Engineer: The target is a bacterial ComF family protein.

Target sequence: MGFSFSRPFRWFLNLIFPPVCPICQAPFGGQGEDLIICPDCQKAIRPVRPPYCPCCGLPYPTGDGEGHLCGPCLKEKWYFEVHRTCALYEGALKEAIHRFKYGGVFPLVRVFGDLLQPPLQTLIEDYPVDVMVPVPLHIRRLRERGFNQALLLVRELSKRTGIPYEERALAKIKDTPVQIALKKRERRKNLKGAFQVKDQEAIKGKAVVLVDDVYTTGATVNECSRTLLEGGAGKVAILTVARAI

Starting minibinder: SSDDDNLSPEEKALREKIFIAKFKLMIALFEDMLKKMKDDGVKEEDKDAIIDAMHEFQHNASVEKSKLSGAESSKVYKKLNKLMKEIISFAENN

Modelled complex:
């Protein structure tokens, strides 16, 4: 006799602890539906749409034809092939990421999974994916936070898509401080050598998708990509929930 | 429930007692649930539903706890939260 988790039992639990929106915390009627966040918060999250930079996914405000490379991507030689993101890091999405990252509001994992699937599908069309890898936290940050948000995202995507993931293939071996006043070049210097491949067989010759919550300058994911390629990965693409401008 | 900040001291004390009773009820239910999961195993098709429900209830319970300040409510909440984490871990690994 196996334990069975029934809908009437869940309905009873919701009477005891009424559902609230994980973003705005307003009460809402999520019972009997697949809604995780209230309709207002759902409407406030606007996905990135073409045209955007074909390399880093930077969206352009006026859409006419195909996207072109942005200034930084014309000048920069990235180790990753492409970056795609779900939306801009602003408004309700910024709040959602903050609550997920610092508040441990884990129901948001399903919301982010819904957001990540379309850009992942677009990547798969031109970039066969063998394995997903989360951007690692340094062990000190992991102990402070209690979880790696990127790992939760890759687990959710793997559950939805069947694409395998490698939790420990890539490690962060330096606890590098983020200094907001630093220029991009100085951030790159601080991140050099910060990552290490721990399991070459897990990534050797494979098309890797590296997953993180927020893309800013690309410095972190670029150093991760360099490390993965030196460790034997065939190629690397980047997928993130939000992009800061 | 009502989040009216104009509650009298007596009304606030009653609210806290009610929420402590809710937490204790949930502890008993989840202890029984975990025991059944360990004794009988967990069906593969139920694992995700259990994990999702526990995460939802952790969030909803945390919002309710934020309205409370007493030492007893904190103790009961910590026990409830630990138990939900144990249920999640068991479902993930078994």
């Amino acid at each position: 006799m196996g334990f069975s988790f029934s809908r009437p039992f869940r309905w009873f639990l919701n009477l005891i602890f009424p559902p609230v929106c994980p973003i705005c915390q307003a009460p809402f009627g999520g019972q009997g539906e697949d809604l995780i966040i209230c309709p207002d918060c759902q409407k406030a999250i606007r996905p990135v749409r073409p045209p955007y930079c074909p390399c880093c996914g930077l969206p352009y405000p006026t859409g006419d034809g195909e996207g072109h490379l942005c200034g930084p991507c014309l000048k920069e030689k990235w180790y990753f092939e492409v970056h795609r993101t779900c939306a801009l890091y602003e408004g309700a999405l910024k709040e959602a990421i903050h609550r997920f990252k610092y508040g441990g509001v884990f129901p948001l994992v399903r919301v982010f999974g819904d957001l990540l699937q379309p850009p992942l599908q677009t990547l798969i069309e031109d970039y066969p994916v063998d394995v997903m890898v989360p951007v690692p936290l340094h062990i000190r940050r992991l102990r402070e936070r209690g979880f790696n948000q990127a790992l939760l995202l890759v687990r959710e995507l793997s559950k939805r898509t069947g694409i395998p993931y490698e939790e420990r293939a890539l490690a962060k071996i330096k606890d590098t401080p983020v200094q907001i006043a630093l220029k991009k070049r100085e951030r790159r210097k601080n991140l050099k050598g910060a990552f290490q491949v721990k399991d070459q067989e897990a990534i050797k010759g494979k098309a890797v998708v590296l997953v993180d919550d927020v893309y800013t300058t690309g410095a972190t994911v670029n150093e991760c990509s360099r490390t993965l390629l030196e460790g034997g990965a065939g190629k690397v693409a980047i997928l993130t929930v939000a992009r800061a401008i | 429930s009502s989040d009216d900040d104009n509650l009298s001291p007596e009304e606030k004390a009653l609210r806290e007692k009610i929420f402590i009773a809710k937490f204790k009820l949930m502890i008993a239910l989840f202890e029984d649930m975990l025991k059944k999961m360990k004794d009988d195993g967990v069906k593969e098709e139920d694992k995700d539903a259990i994990i999702d429900a526990m995460h939802e209830f952790q969030h909803n319970a945390s919002v309710e706890k934020s309205k409370l300040s007493g030492a007893e409510s904190s103790k009961v909440y910590k026990k409830l939260n630990k138990l939900m984490k144990e249920i999640i871990s068991f479902a993930e690994n078994n």

Analyst: All structures here are computed, so every binding effect is a prediction rather than a measurement.

Engineer: The first round is D46S, in the binder's second helix, where the aspartate rests against target S4. Would you call the result a stronger or weaker binder?

Analyst: Neither; predicted binding is comparable, so the starting design remains the baseline. The serine hydrogen-bonds to the backbone of target F5, perhaps an even trade for the old contact.

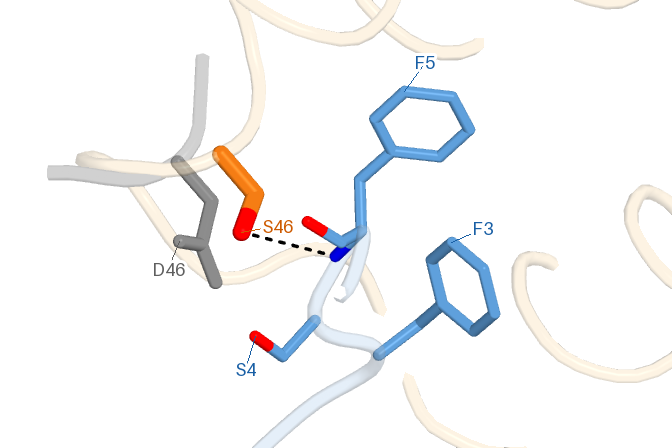
D46S beside target F3, S4 and F5, with the old side chain gray, the new one orange and target residues blue. Here and below, any dashes link polar atoms that lie close in one sampled model; only those that persist from model to model count as bonds in the text.

Engineer: In the same helix, A49 grazes target F5 and R10, and H55 lies against target F106. If the baseline acquires A49L and H55E, which way does binding move?

Analyst: Downward, the predictions suggest. No reliable bound arrangement emerges, so the new contacts are unknown. Leucine might crowd its neighbors, or glutamate might suit the aromatic surface poorly, but the effects can't be separated.

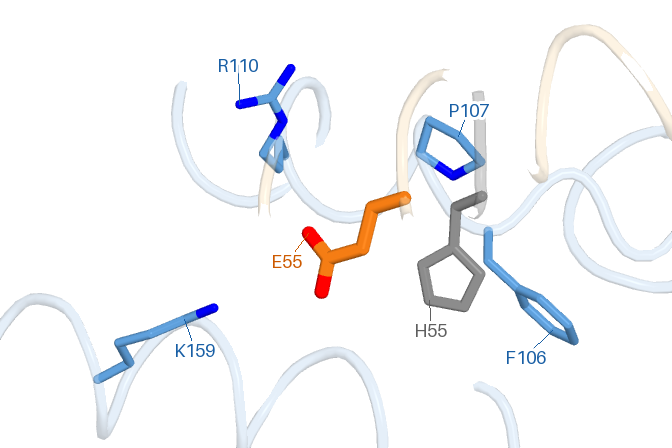
H55E with target F106, P107, R110 and K159.

Engineer: K36, in the binder's first helix, leans on target F3. Is binding impaired by K36N?

Analyst: No, it's predicted to be preserved, and the baseline stays. Asparagine still touches F3, suggesting that this contact needs neither lysine's length nor its charge.

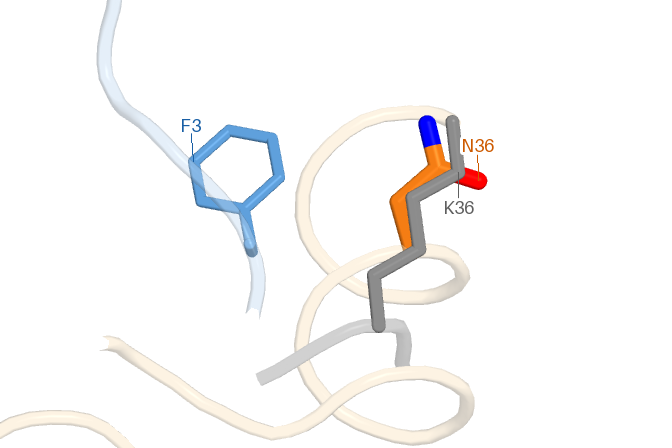
K36N next to target F3.

Engineer: E56, in the second helix, touches target P107 and forms a salt bridge with target R110. Tell me whether E56Y affects binding.

Analyst: It seems to: modelled binding weakens. The variant can't be placed on the target with confidence. A bulky, neutral ring can't keep the salt bridge and may also fit poorly here.

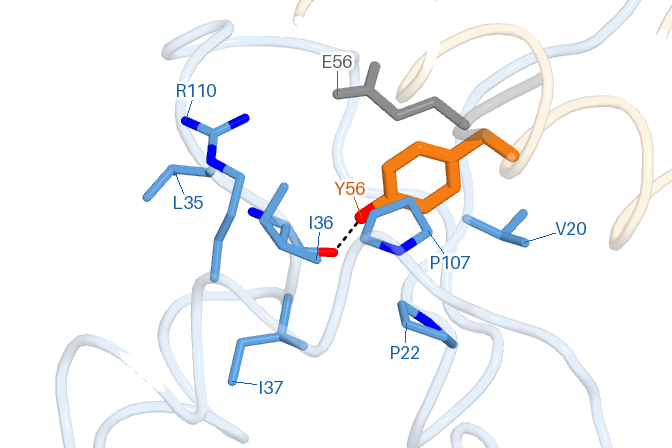
E56Y among target residues including I36, P107 and R110.

Engineer: Binder K36 contacts target F3, and D48, in the second helix, just reaches target K159. What do K36G and D48E together do to affinity?

Analyst: They lower predicted affinity, leaving no trustworthy bound structure, so the start is still the baseline. Glycine removes the side chain facing F3 and can loosen a helix, which might explain the drop, though D48E could also be responsible.

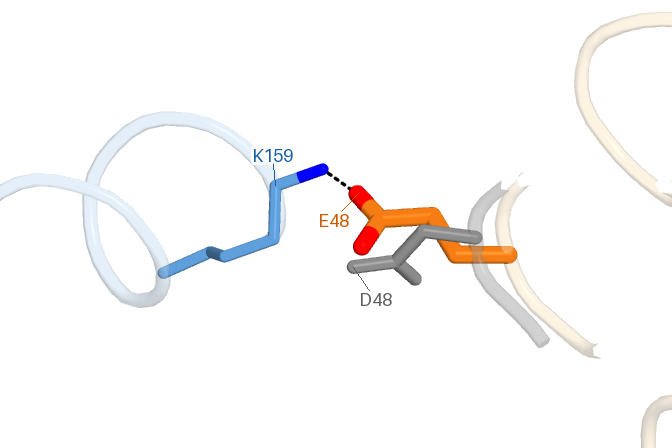
D48E near target K159.

Engineer: Return to binder E56, which touches target P107 and pairs with target R110. Would E56D give a stronger or weaker binder?

Analyst: Stronger, by the prediction, and this becomes the baseline. Aspartate keeps the bridge to target R110 but leaves P107. Binder H59 gains a hydrogen bond to the backbone of target C21 and binder N60 meets target P19, while binder M26 loses target F17. The shorter acid may let the helix settle closer to that target loop.

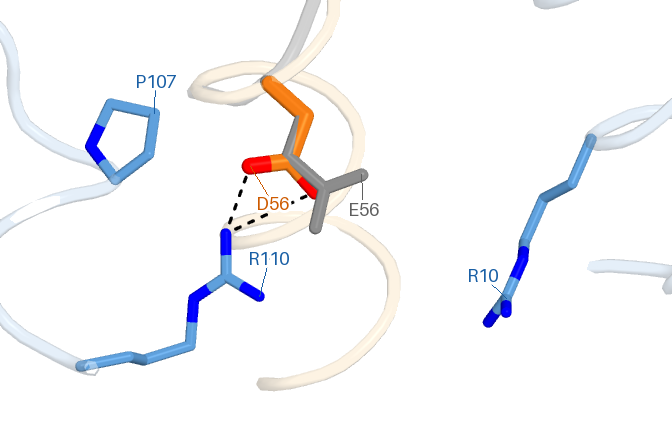
E56D with target R10, P107 and R110.

Engineer: Binder D46 now only skims target F3, S4 and F5, while F57, also in the second helix, sits against target L13 and F17. With D46S and F57Q, which way does binding move?

Analyst: Upward in the prediction, and both join the baseline. S46 touches target S4 and bonds to the F5 backbone. Q57 keeps L13 and adds a hydrogen bond to target N14. Binder L25 and M26 pick up target I16 and F17 respectively, and binder K43 pairs its backbone with that of target F3. Glutamine may suit this partly polar spot, but serine's earlier neutral result came on a different baseline, so the credit stays with the pair.

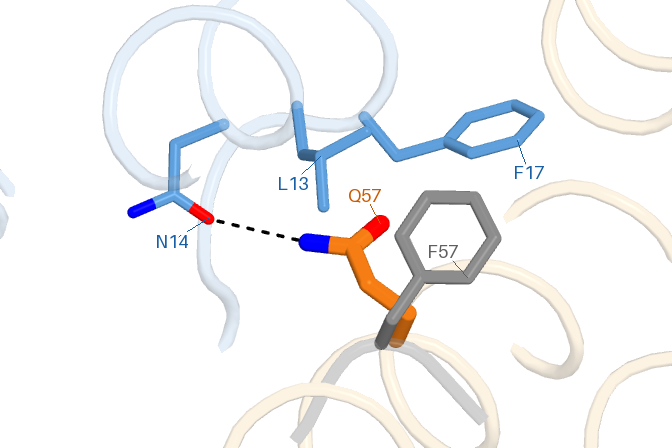
F57Q with target L13, N14 and F17.

Engineer: F23, in the first helix, presses on target F17. Is binding impaired by F23A?

Analyst: Not at all; predicted binding is greatly enhanced, and the mutation is kept. Alanine hardly reaches F17, but binder F19 now contacts that residue and binder Q57 hydrogen-bonds to its backbone. Binder S46 also settles against target F5. The large ring probably obstructed a better fit for its neighbors.

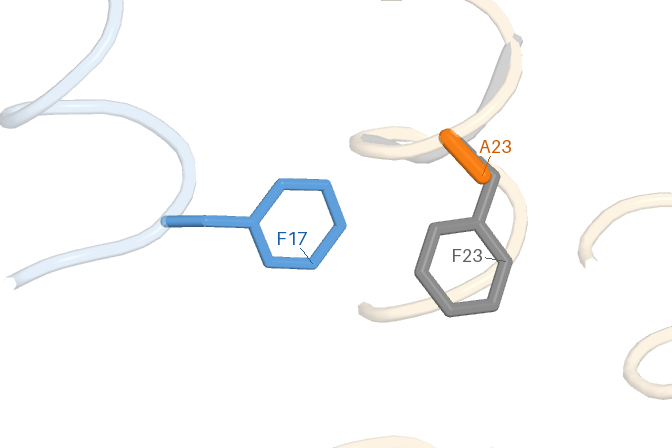
F23A beside target F17.

Engineer: V42, in the binder's connecting loop, brushes target F3, and binder D56 now bridges to target R10 and R110. Do V42L and D56V affect binding?

Analyst: They seem to: computed binding weakens sharply. L42 rests on F3 and V56 on target P107, with both salt bridges gone. Binder D40 loses target G2, and binder S46 loses its packing against target S4 and F5. Lost charge pairing, a displaced loop, or both could be responsible.

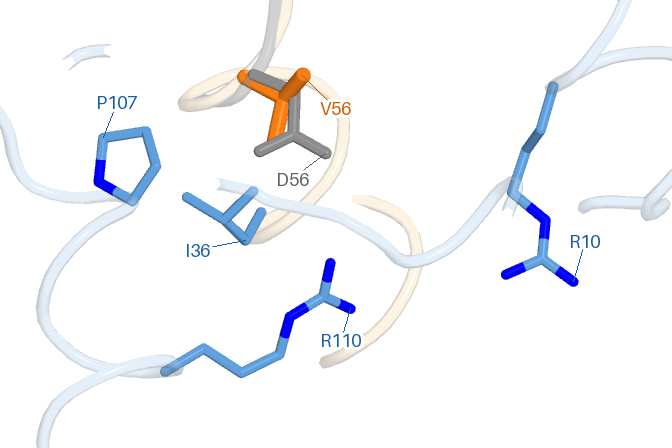
D56V with target R10, I36, P107 and R110.

Engineer: A53, in the second helix, touches target F5. What does A53K do to affinity?

Analyst: It leaves expected affinity about the same and isn't kept. Lysine lies along target F5, R10 and L13, hydrogen-bonding to N14 and the R10 backbone. However, binder D56 loses its bridge to R10 and binder S46 loses packing, so gains and losses may cancel.

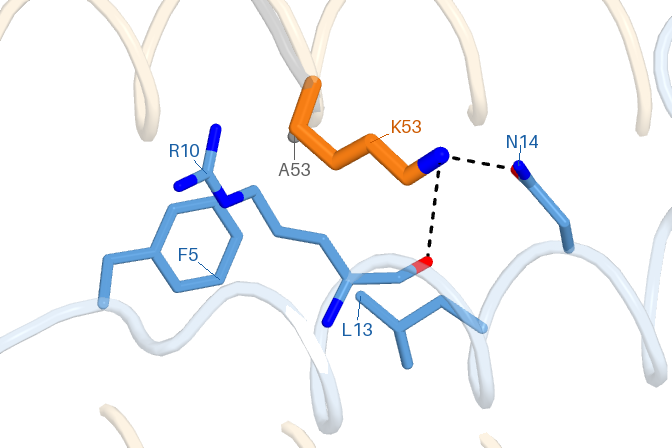
A53K among target F5, R10, L13 and N14.

Engineer: E64, further along that helix, contacts target F17. Would E64F give a stronger or weaker binder?

Analyst: Neither, by the prediction. Phenylalanine also contacts F17, while binder N60 loses target P18. An added aromatic ring apparently offers no net benefit, and E64 stays.

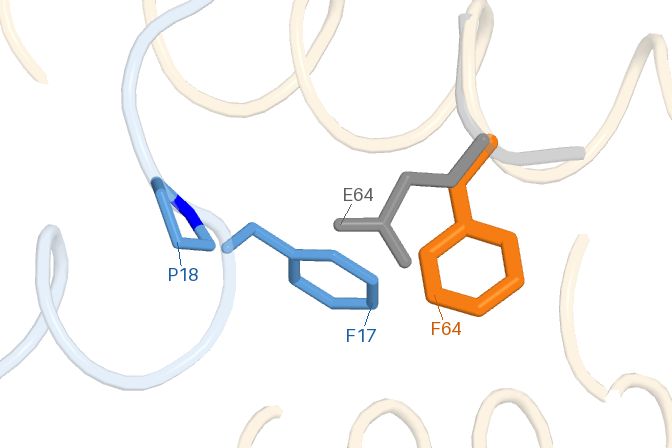
E64F beside target F17 and P18.

Engineer: Binder A23 is just within reach of target F17, and S46 touches target S4 and F5, bonding to the latter's backbone. If the baseline acquires A23F and S46F, where does binding go?

Analyst: Steeply downward, as modelled. F23 returns to target F17, and binder Q57 and N60 lose their hydrogen bonds to that residue's backbone. F46 keeps the packing but has no hydroxyl to bond with. This fits the idea that a ring at 23 obstructs, although each mutation's share is unknown.

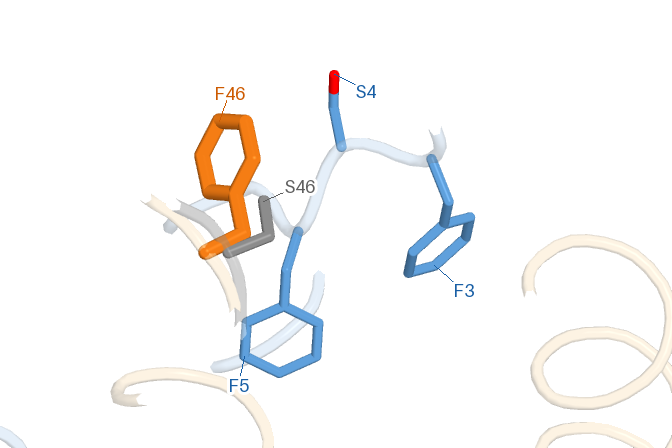
S46F with target F3, S4 and F5.

Engineer: Take binder S46 again, on target S4 and F5, along with E64, on target F17. Is binding impaired by S46T plus E64F?

Analyst: No, it's expected to hold, and the baseline is unchanged. Threonine touches S4 but gives up F5, and F64 stays against F17. Binder H59 gains a bond to the backbone of target V20, while binder N60 loses target P18. The serine's hydrogen bond looks dispensable in this setting.

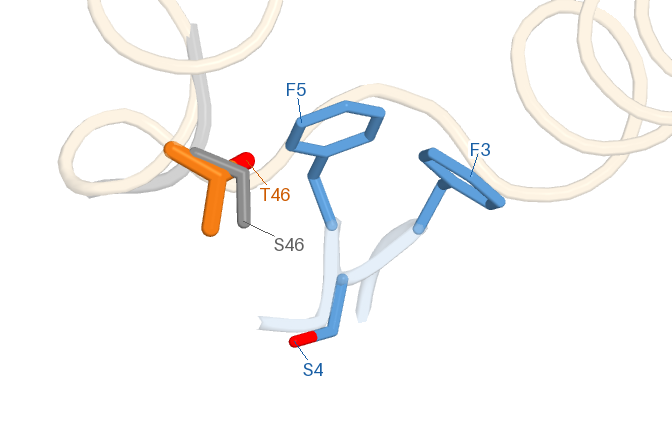
S46T with target F3, S4 and F5.

Engineer: Back in the loop, V42 has only slight contact with target F3. Does V42I affect binding?

Analyst: It doesn't appear to in the prediction, so valine stays. Isoleucine is just as peripheral, its extra carbon presumably adding little buried surface.

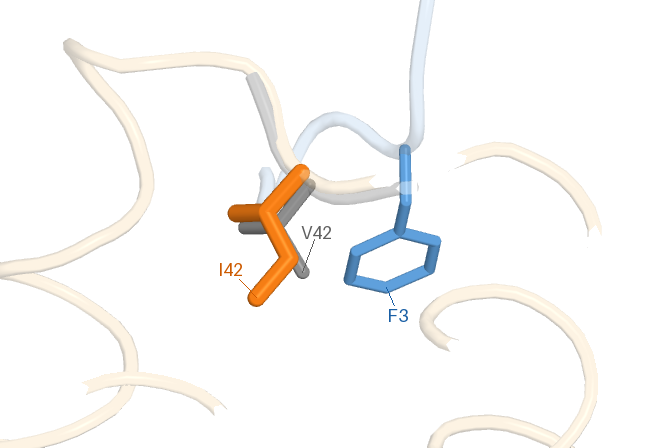
V42I near target F3.

Engineer: In the second helix, D56 pairs with target R10 and R110, and A61 touches target F17. What do D56L and A61I do to affinity?

Analyst: They leave computed affinity roughly unchanged, and neither is kept. Leucine trades the salt bridges for contact with target I36 and P107, while I61 stays on F17. Binder D52 shifts its packing from target R110 to P107, and binder Q57 loses target L13. Nonpolar contact may compensate for the charge, so an acid at 56 doesn't seem essential.

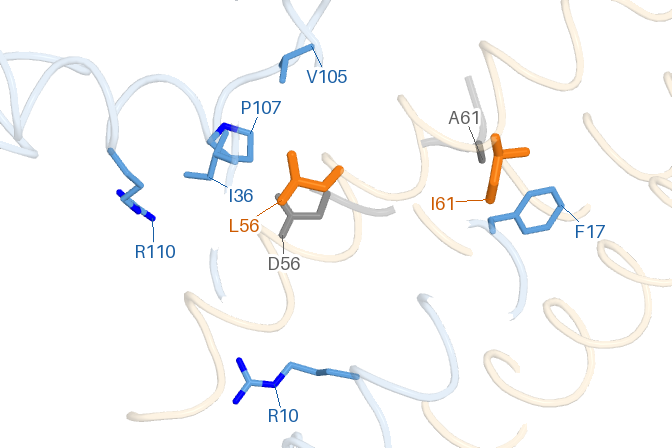
D56L and A61I with target residues including R10, F17, I36, P107 and R110.

Engineer: Beside binder V42, which skims target F3, K43 lies along target G2, F3 and S4 and shares a backbone hydrogen bond with F3. Stronger or weaker with V42I and K43A?

Analyst: Neither; modelled binding is comparable, and the baseline stands. I42 only grazes G2 and F3. Alanine loses the lysine's packing but keeps the hydrogen bond, suggesting that the backbone matters more than the side chain here.

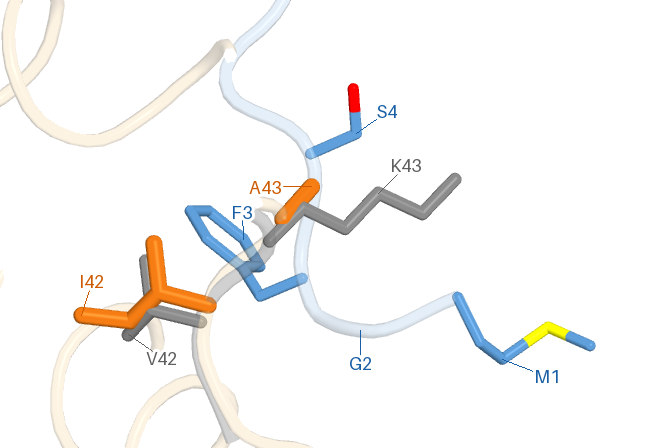
K43A and V42I beside target M1, G2, F3 and S4.

Engineer: D52, in the second helix, sits against target R110 in a salt bridge, and binder A61 touches target F17. Which way does binding move with D52Y and A61M?

Analyst: Far downward, the predictions indicate, with no dependable placement on the target. Tyrosine removes a charge partner for R110, and both mutations add bulk. Either could be the cause.

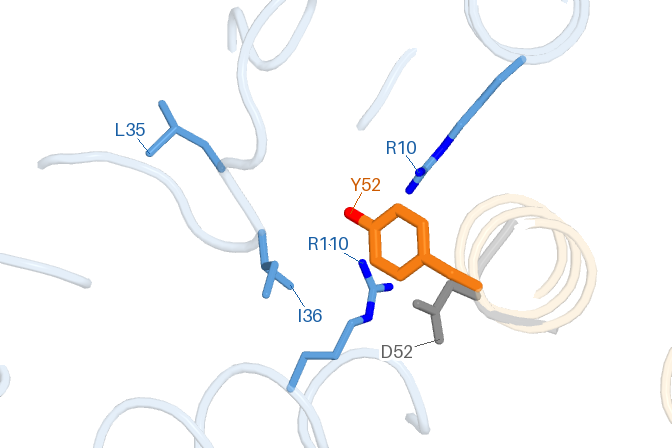
D52Y, with the variant laid onto the earlier design's pose, near target R10, L35, I36 and R110.

Engineer: Binder E64 still rests on target F17. Is binding impaired by E64R?

Analyst: No, predicted binding is preserved, and glutamate stays. Arginine touches target F17 and P18 and bonds to the P18 backbone. Binder H59 gains a bond to the backbone of target V20, but binder N60 loses P18. With acidic, aromatic and basic residues faring alike, position 64 seems permissive.

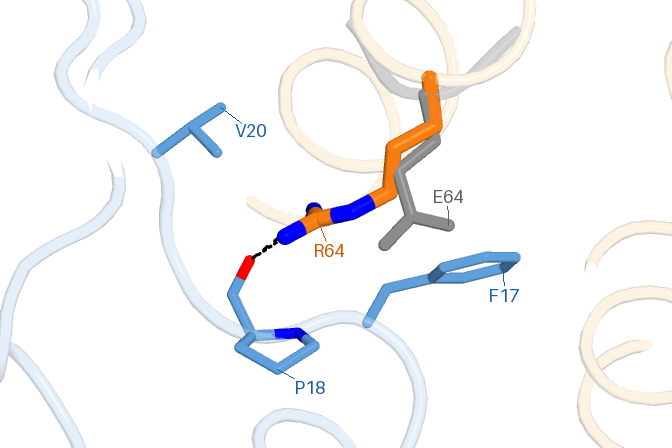
E64R with target F17, P18 and V20.

Engineer: Which design is best overall?

Analyst: The one carrying F23A, D46S, E56D and F57Q, which is predicted to bind far better than the start.

Its sequence: SSDDDNLSPEEKALREKIFIAKAKLMIALFEDMLKKMKDDGVKEESKDAIIDAMHDQQHNASVEKSKLSGAESSKVYKKLNKLMKEIISFAENN

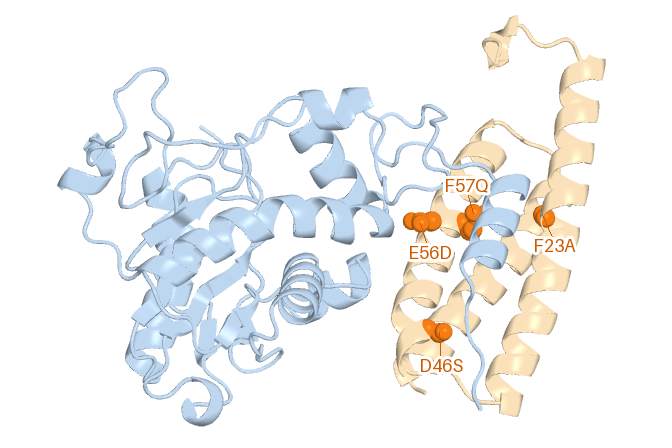
The final complex, with the target pale blue, the binder pale orange and side chains that differ from the start as orange spheres.

Engineer: What does this target want from a binder?

Analyst: The predictions favor a nonpolar face, here binder L25, M26, L29, F30, M33, M37 and I50, over target F3, F5, F9, F12, L13, I16 and F17. Around it, the backbone of binder G41 and K43 and the side chains of S46, Q57, H59 and N60 supply hydrogen bonds, mostly to the target's backbone. Binder D48, D52 and D56 meet the positive charges of target K159, R110 and R10.

They also favor a small residue at binder position 23, and aspartate over glutamate or tyrosine at 56, although leucine there is tolerated alongside A61I. Positions 43, 53 and 64 allow some variety. The predictions argue against phenylalanine at 23, and for caution with changes that fare poorly in pairs, including glycine at 36, rings at 46 or 52, glutamate at 55 and valine at 56.